The target is phosphatidylinositol-4-phosphate 5-kinase from Actinomycetes.

Target sequence: MTTMRVEYDDVETEDDLRVTHQGKPFTGEVVERAPGGQVVALTTYFEGMEDGPAAEWYPTGERKAEGAVSYGTAIGVHQTWHRNGTLATHDEFDPKGKLLVRRRWDENGAVLEDRTHHG

Starting minibinder sequence: SLKEELEKNPAARPYLEEVLRYLDNIDKLVEDEEAAREFIRILDAMATAIKSWFVRRKVDRFIMGVYEIRKLGPEERRKALEELIEEFRR

Co-folded model of the target and the binder:
Amino acid sequence: MTTMRVEYDDVETEDDLRVTHQGKPFTGEVVERAPGGQVVALTTYFEGMEDGPAAEWYPTGERKAEGAVSYGTAIGVHQTWHRNGTLATHDEFDPKGKLLVRRRWDENGAVLEDRTHHG
Amino acid sequence: SLKEELEKNPAARPYLEEVLRYLDNIDKLVEDEEAAREFIRILDAMATAIKSWFVRRKVDRFIMGVYEIRKLGPEERRKALEELIEEFRR
């Protein structure tokens, strides 16, 4: 099965937050591009809900964010990076979307936030 | 705009009135360290409640912007914060 990929400008977000393409709940990848054509965001959907991997990049190509969603719910490890490549955030979600760990750093690696949530 | 996306998001809605109240009082965010920390706490709570990857990433980017602005001197901080708020509402 070929994964359908469409542009952000070709989809609609409905009032219930489901994403549609040509009037139908969308399954596939939605990409957003910088003015120069570089992909800067990729979000995966199943039947209109965020489901699967998601990522962002700086317009110059460096990684910016990565994570995964299970049918509308954040799961697992979500990470972002500063433009200089250093880790900016590290979040961990349980399978039900509960935030378990939240860490944030500035561009120099100084800790801005370090929390562990008890289940 | 991020404001409009948050207004449509049921999980973000309980926090949004207070977030907007802080954004309408830029002098406090520039000058009052405790107010800035409380603002970040509210933004973090909102981001934690949001399930959408797309919407939450925008809130987290906004939060990181606030942290970076706090490192600036007062005049630069005000200018940078005004730009961040304009981007939020645009």

All structures and outcomes here are computed predictions rather than measurements, and real binding may differ.

## Candidate 1

Q: What does Pro10Leu + Asp60Leu do? The binder's Pro10 grazes target Leu17, while its Asp60 forms a salt bridge with target Arg104 near the like-charged target Asp91.

A: The modelled interface deteriorates sharply, and the binder cannot be placed reliably. Losing the salt bridge is a plausible cause, though neither replacement is tested alone. The starting design stays.

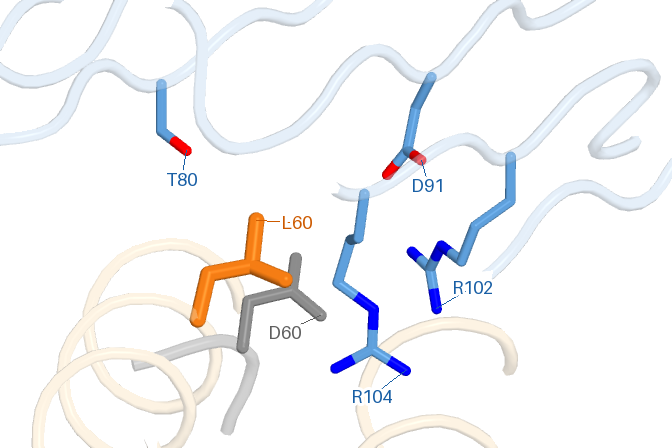
Asp60Leu, with the old side chain gray, the new one orange, and target Thr80, Asp91, Arg102 and Arg104 blue. Here and below, any dashes link polar atoms that lie close in one sampled model; the text follows the consensus of the predictions, so the two can differ.

## Candidate 2

Q: How does Ala49Glu + Phe54Lys fare? Binder Ala49 has no lasting contact; Phe54, in helix 5, rests against target Tyr8 and hydrogen-bonds through its backbone to target Glu50.

A: Predicted affinity rises, and both replacements are carried forward. Glu49 makes no stable contact, while Lys54 brushes target Tyr8, Glu32, Thr43, Tyr45 and Glu50. A positive charge may suit those target glutamates, but the gain cannot be assigned to either replacement.

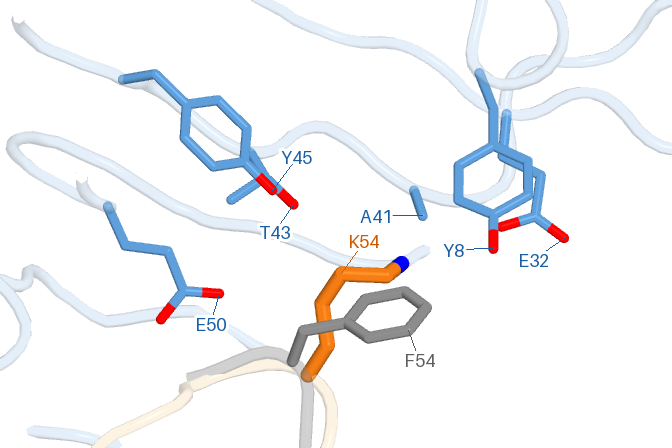
Phe54Lys among target Tyr8, Glu32, Thr43, Tyr45 and Glu50.

## Candidate 3

Q: What follows from Trp53Asn? The binder's Trp53 lies across target strand residues Ala54, Ala55, Ala65, Glu66, Gly67 and His78, with a backbone hydrogen bond to target Glu50.

A: It underperforms in silico and is dropped. Asn53 hydrogen-bonds to target Glu50 and Gly72 and touches target Val69 and Ala74, leaving the original patch. Alanines and glycine probably offer a shallow surface that a broad ring covers better.

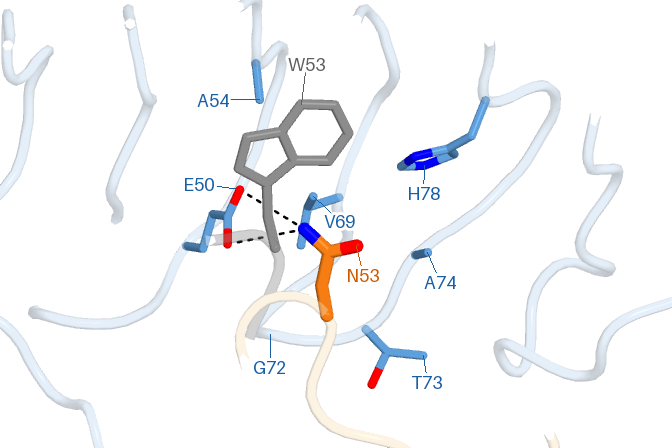
Trp53Asn with target Glu50, Ala54, Val69, Gly72, Ala74 and His78.

## Candidate 4

Q: What about Asn9Phe, at a binder loop position that only skims target Leu17?

A: The modelled interaction gets stronger, making this the best design so far. Phe9 and its neighbour Lys8 now pack against target Leu17, and binder Ser52 and Arg56 gain hydrogen bonds to the backbone of target Gly72. A hydrophobic ring likely suits leucine better than a polar amide does.

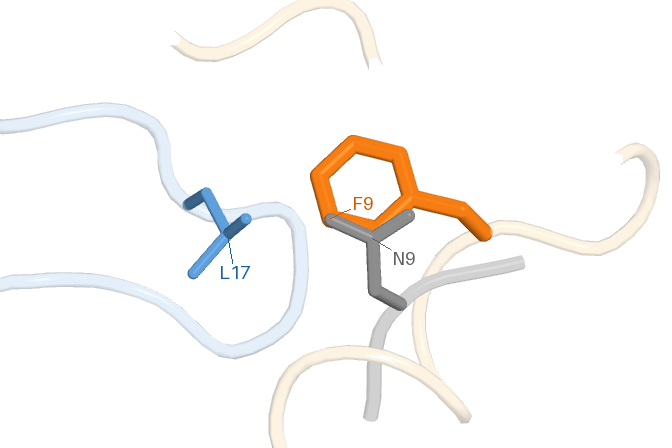
Asn9Phe beside target Leu17.

## Candidate 5

Q: What happens with Asp44Glu + Trp53Lys? Binder Asp44, in helix 4, forms salt bridges with target Arg102 and Arg104, and Trp53 covers the target's alanine-rich patch.

A: Predicted affinity falls steeply, and the pair is discarded. No dependable arrangement of the complex emerges. A flexible, charged lysine is probably a poor substitute for the ring, although Glu44 could contribute.

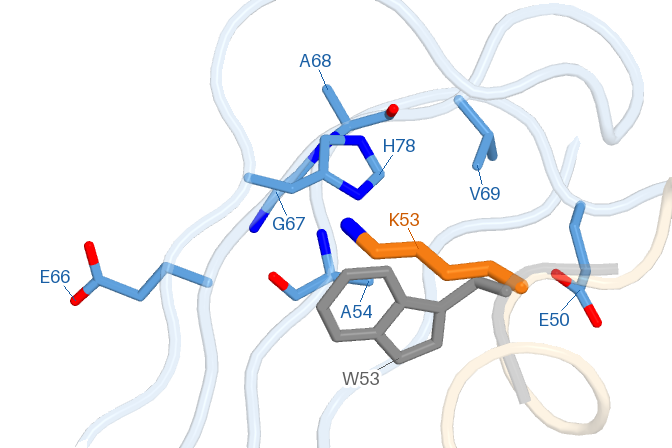
Trp53Lys laid onto the earlier design's pose, with target Ala54, Glu66, Gly67 and His78.

## Candidate 6

Q: How does Lys51Leu compare? This binder loop lysine leans on target Gly72.

A: It is predicted to weaken binding greatly, so Lys51 stays. The binder's placement becomes uncertain, which the modest original contact does not explain. The lysine might support the loop's shape or provide useful charge.

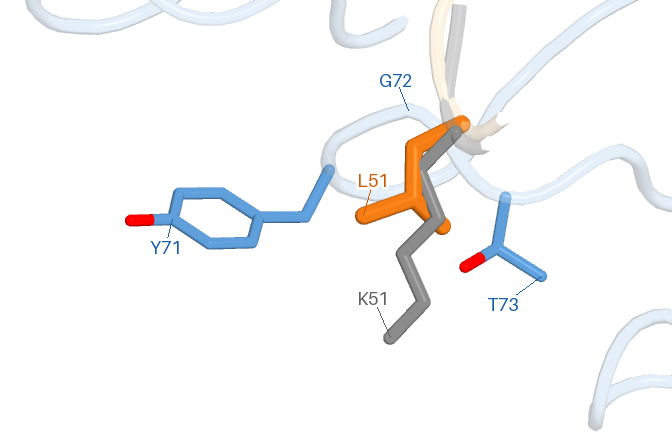
Lys51Leu overlaid on the earlier design's pose, near target Tyr71, Gly72 and Thr73.

## Candidate 7

Q: What comes of Arg57Lys + Asp60Val in helix 5? Binder Arg57 forms a salt bridge with target Glu56 and touches target Ala65; Asp60 pairs with target Arg104.

A: The modelled interaction gets much weaker, and neither replacement is kept. Lys57 only grazes its former partners, and Val60 just reaches target Thr89. Losing both salt bridges probably matters; here, keeping a positive charge at position 57 does not preserve its pairing.

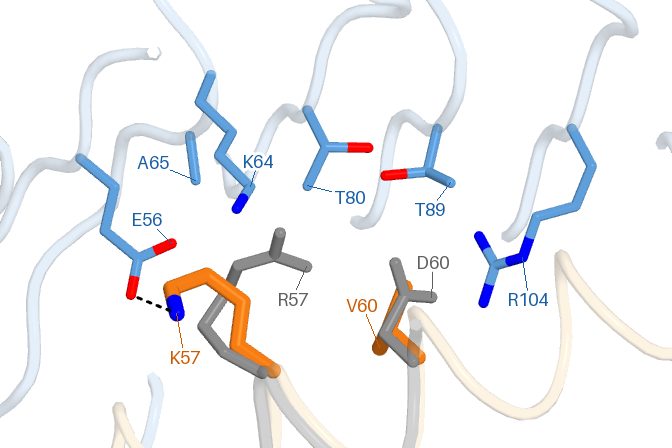
Arg57Lys + Asp60Val with target Glu56, Ala65, Thr89 and Arg104.

## Candidate 8

Q: What is the effect of Asp44Glu + Lys54Val? Binder Asp44 pairs with target Arg102 and Arg104. In the best design so far, Lys54 forms a salt bridge with target Glu32 and touches target Thr43.

A: Predicted affinity is about unchanged, and the pair is not adopted. Glu44 retains both salt bridges, suggesting that either acid fits and that Trp53Lys was the main problem in candidate 5. Val54 loses lysine's contacts but makes a backbone hydrogen bond to target Glu50, which may compensate.

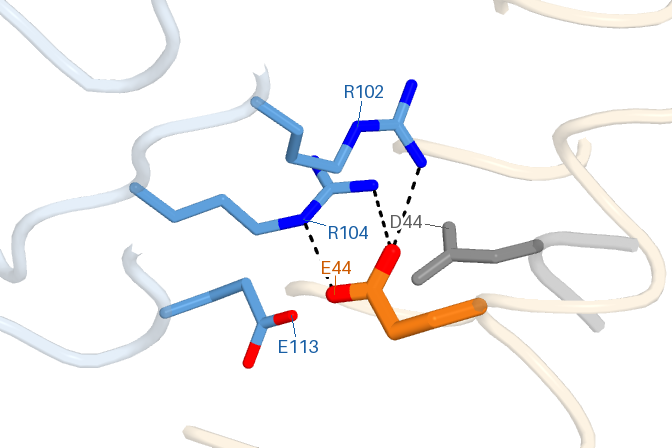
Asp44Glu beside target Arg102, Arg104 and Glu113.

## Candidate 9

Q: Where does Trp53Phe + Arg70Met lead? Binder Trp53 spans the target's alanine-rich patch, whereas Arg70 has no persistent partner on the target.

A: The candidate underperforms badly in silico and is set aside, with no trustworthy placement. Phenylalanine's smaller ring may cover too little of the patch, though an indirect effect of Met70 cannot be excluded.

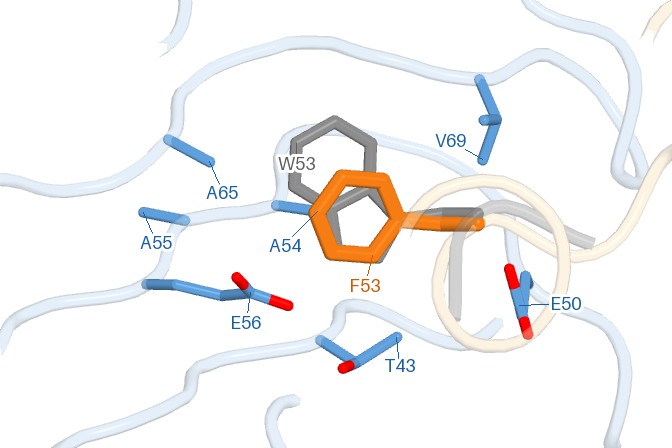
Trp53Phe laid onto the earlier design's pose, with target Ala54, Ala55, Glu56 and Ala65.

## Candidate 10

Q: How does Ile50Gln + Asp60Tyr perform? The binder's loop residue Ile50 lightly touches target Gly72, and its Asp60 pairs with target Arg104.

A: The modelled interface deteriorates markedly, and both replacements are dropped. Gln50 keeps the light touch, while Tyr60 hydrogen-bonds to target Arg102. That neutral side chain probably cannot make up for the lost salt bridge, though Gln50 may also disturb the loop.

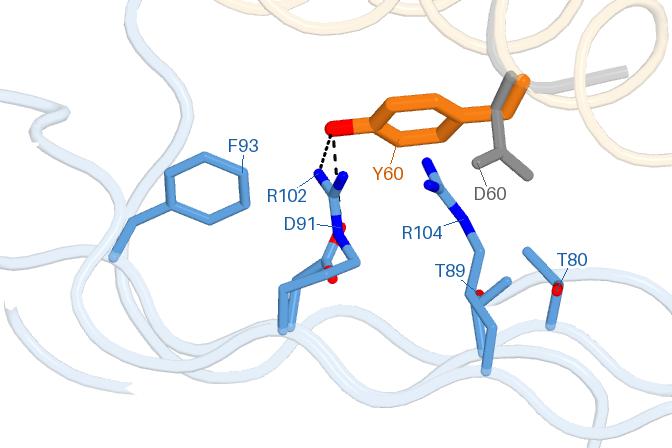
Asp60Tyr among target Thr89, Asp91, Phe93, Arg102 and Arg104.

## Candidate 11

Q: What does Trp53Lys + Tyr67Leu bring? Binder Trp53 sits on the alanine-rich patch; Tyr67 packs against target Leu112 and hydrogen-bonds to target Glu113.

A: Predicted affinity falls far below that of the best design so far, which stays. As with the earlier Lys53 candidate, the binder finds no reliable position. Removing tryptophan is the likely shared cause, so the effect of Leu67 remains unclear.

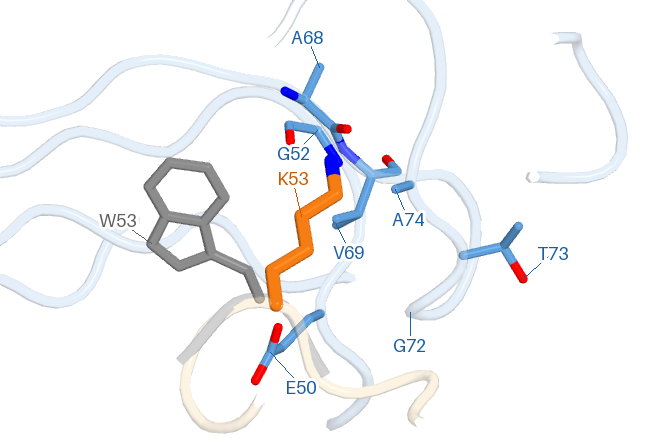
Trp53Lys overlaid on the earlier design's pose, with target Glu50, Val69, Gly72 and Ala74.

## Candidate 12

Q: What results from Lys54Thr + Arg57Pro? These binder residues form salt bridges with target Glu32 and Glu56, respectively.

A: The pair is predicted to weaken binding severely and is rejected. Thr54 hydrogen-bonds to target Glu50, and Pro57 scarcely reaches target Glu56. Since candidate 8 tolerates losing Lys54, proline is the likelier cause: it removes a charge pair and can distort helix 5.

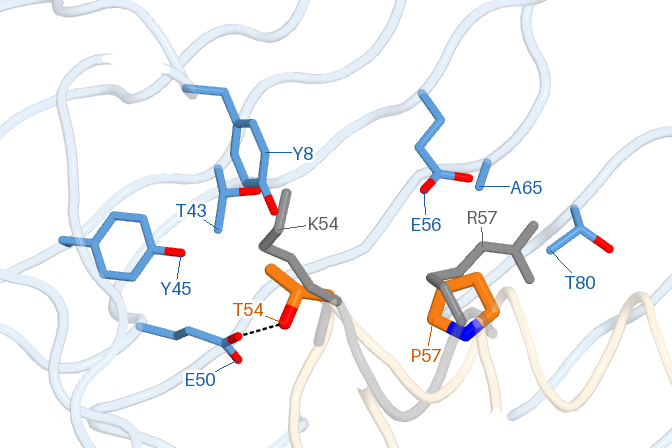
Lys54Thr + Arg57Pro with target Thr43, Glu50, Glu56 and Ala65.

## Candidate 13

Q: And Arg61Asn + Lys71His? Binder Arg61 pairs with target Glu56 near the like-charged target Lys64, while Lys71 pairs with target Asp106.

A: The modelled interaction gets weaker, so neither is retained. Asn61 only brushes target Lys64, and His71 has no lasting contact. The two lost salt bridges probably explain the decline, in unknown proportions.

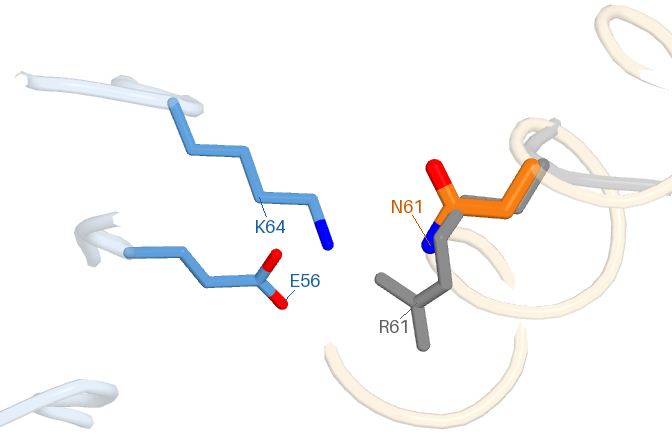
Arg61Asn beside target Glu56 and Lys64.

## Candidate 14

Q: What does Trp53Asn do now that the binder carries Phe9? Its Trp53 still covers the target's alanine-rich patch, including His78.

A: Predicted affinity falls sharply, and Trp53 stays. Asn53 hydrogen-bonds to target Glu50 and touches target Val69, while binder Ser52 loses its hydrogen bonds to target Glu50 and Gly72. This lone replacement suggests that tryptophan both supplies packing and steadies the adjoining loop.

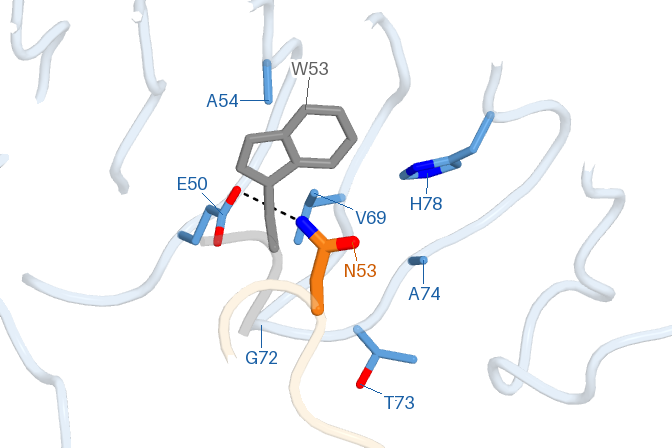
Trp53Asn among target Glu50, Ala54, Val69, Gly72 and His78.

## Candidate 15

Q: How does Lys8Tyr + Asp44Gly turn out? Binder Lys8, in helix 1, rests on target Leu17, and Asp44 bridges target Arg102 and Arg104.

A: It underperforms by a wide margin in silico and is not kept. Tyr8 packs against target Asp15, Asp16 and Leu17 and hydrogen-bonds to the backbone of that Asp15, but Gly44 loses touch with the target. The missing salt bridges, perhaps with a glycine-loosened helix, likely outweigh the added packing.

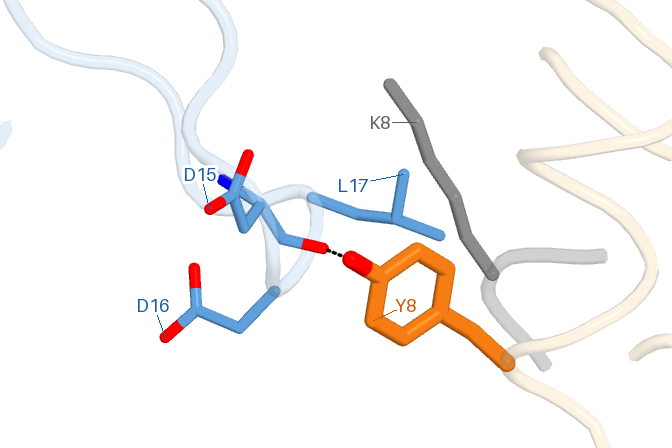
Lys8Tyr with target Asp15, Asp16 and Leu17.

## Candidate 16

Q: What happens with Ser52His + Trp53Ser? The binder's Ser52 hydrogen-bonds to target Glu50 and Gly72, next to where its Trp53 covers the target's strands.

A: The modelled interface deteriorates greatly, and the pair is discarded. The binder sits differently, with His52 against target Leu17 and Ser53 hydrogen-bonded to target Glu50. Losing the large ring may allow this shift, though His52 could also drive it.

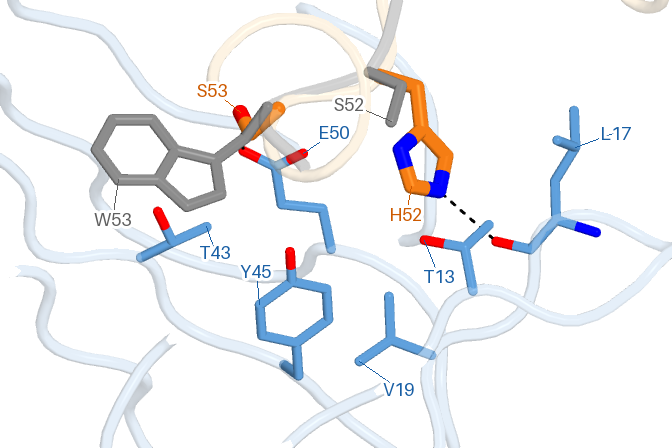
Ser52His + Trp53Ser, with the old binder laid onto the new pose, near target Leu17, Tyr45 and Glu50.

## Candidate 17

Q: What is the effect of Lys8His, where the binder's lysine lies against target Leu17?

A: The modelled interaction stays about level, and Lys8 is retained. His8 keeps the packing and adds a hydrogen bond to the backbone of target Asp15. That bond may do little more than replace one with water.

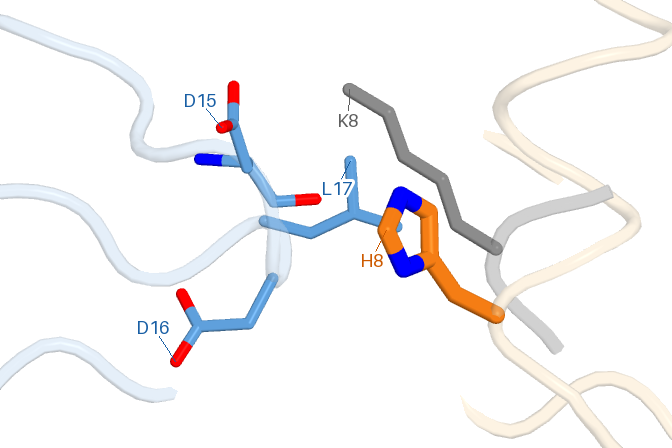
Lys8His beside target Asp15, Asp16 and Leu17.

## The overall best design

Candidate 4, carrying Asn9Phe + Ala49Glu + Phe54Lys, is the overall best. It far outperforms the starting design in silico, and its interface is predicted with confidence.

Final sequence: SLKEELEKFPAARPYLEEVLRYLDNIDKLVEDEEAAREFIRILDAMATEIKSWKVRRKVDRFIMGVYEIRKLGPEERRKALEELIEEFRR

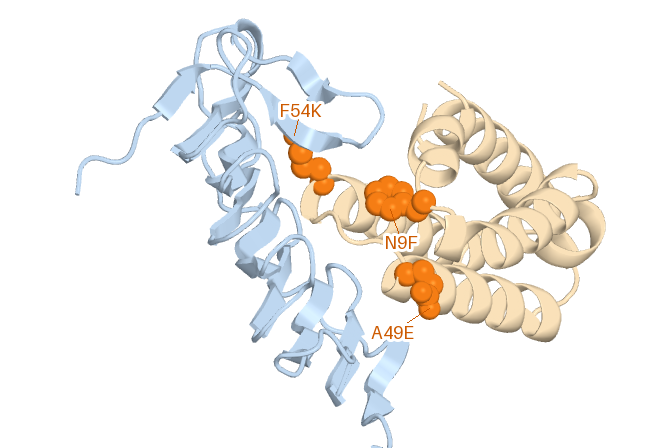
The whole final complex, with the target pale blue, the binder pale orange and side chains that differ from the start as orange spheres.

## What this target wants from a binder

The predictions most consistently favor tryptophan at binder position 53, spread over the target's alanine-rich strands. Single replacements also support a hydrophobic ring at position 9 against target Leu17, and lysine over leucine at loop position 51.

Around these, they favor complementary charges, although this evidence comes from paired replacements. Binder position 44 takes an acid facing target Arg102 and Arg104, and Asp60 also pairs with that Arg104. Binder Arg57 and Arg61 meet target Glu56, and binder Lys71 meets target Asp106. Position 54 is more permissive: lysine reaches target Glu32, but valine is tolerated alongside Glu44. Position 8 accepts lysine or histidine.

The predictions argue against shrinking the binder's Trp53, neutralizing its acids at 44 and 60, or putting glycine or proline in place of helical residues that form salt bridges.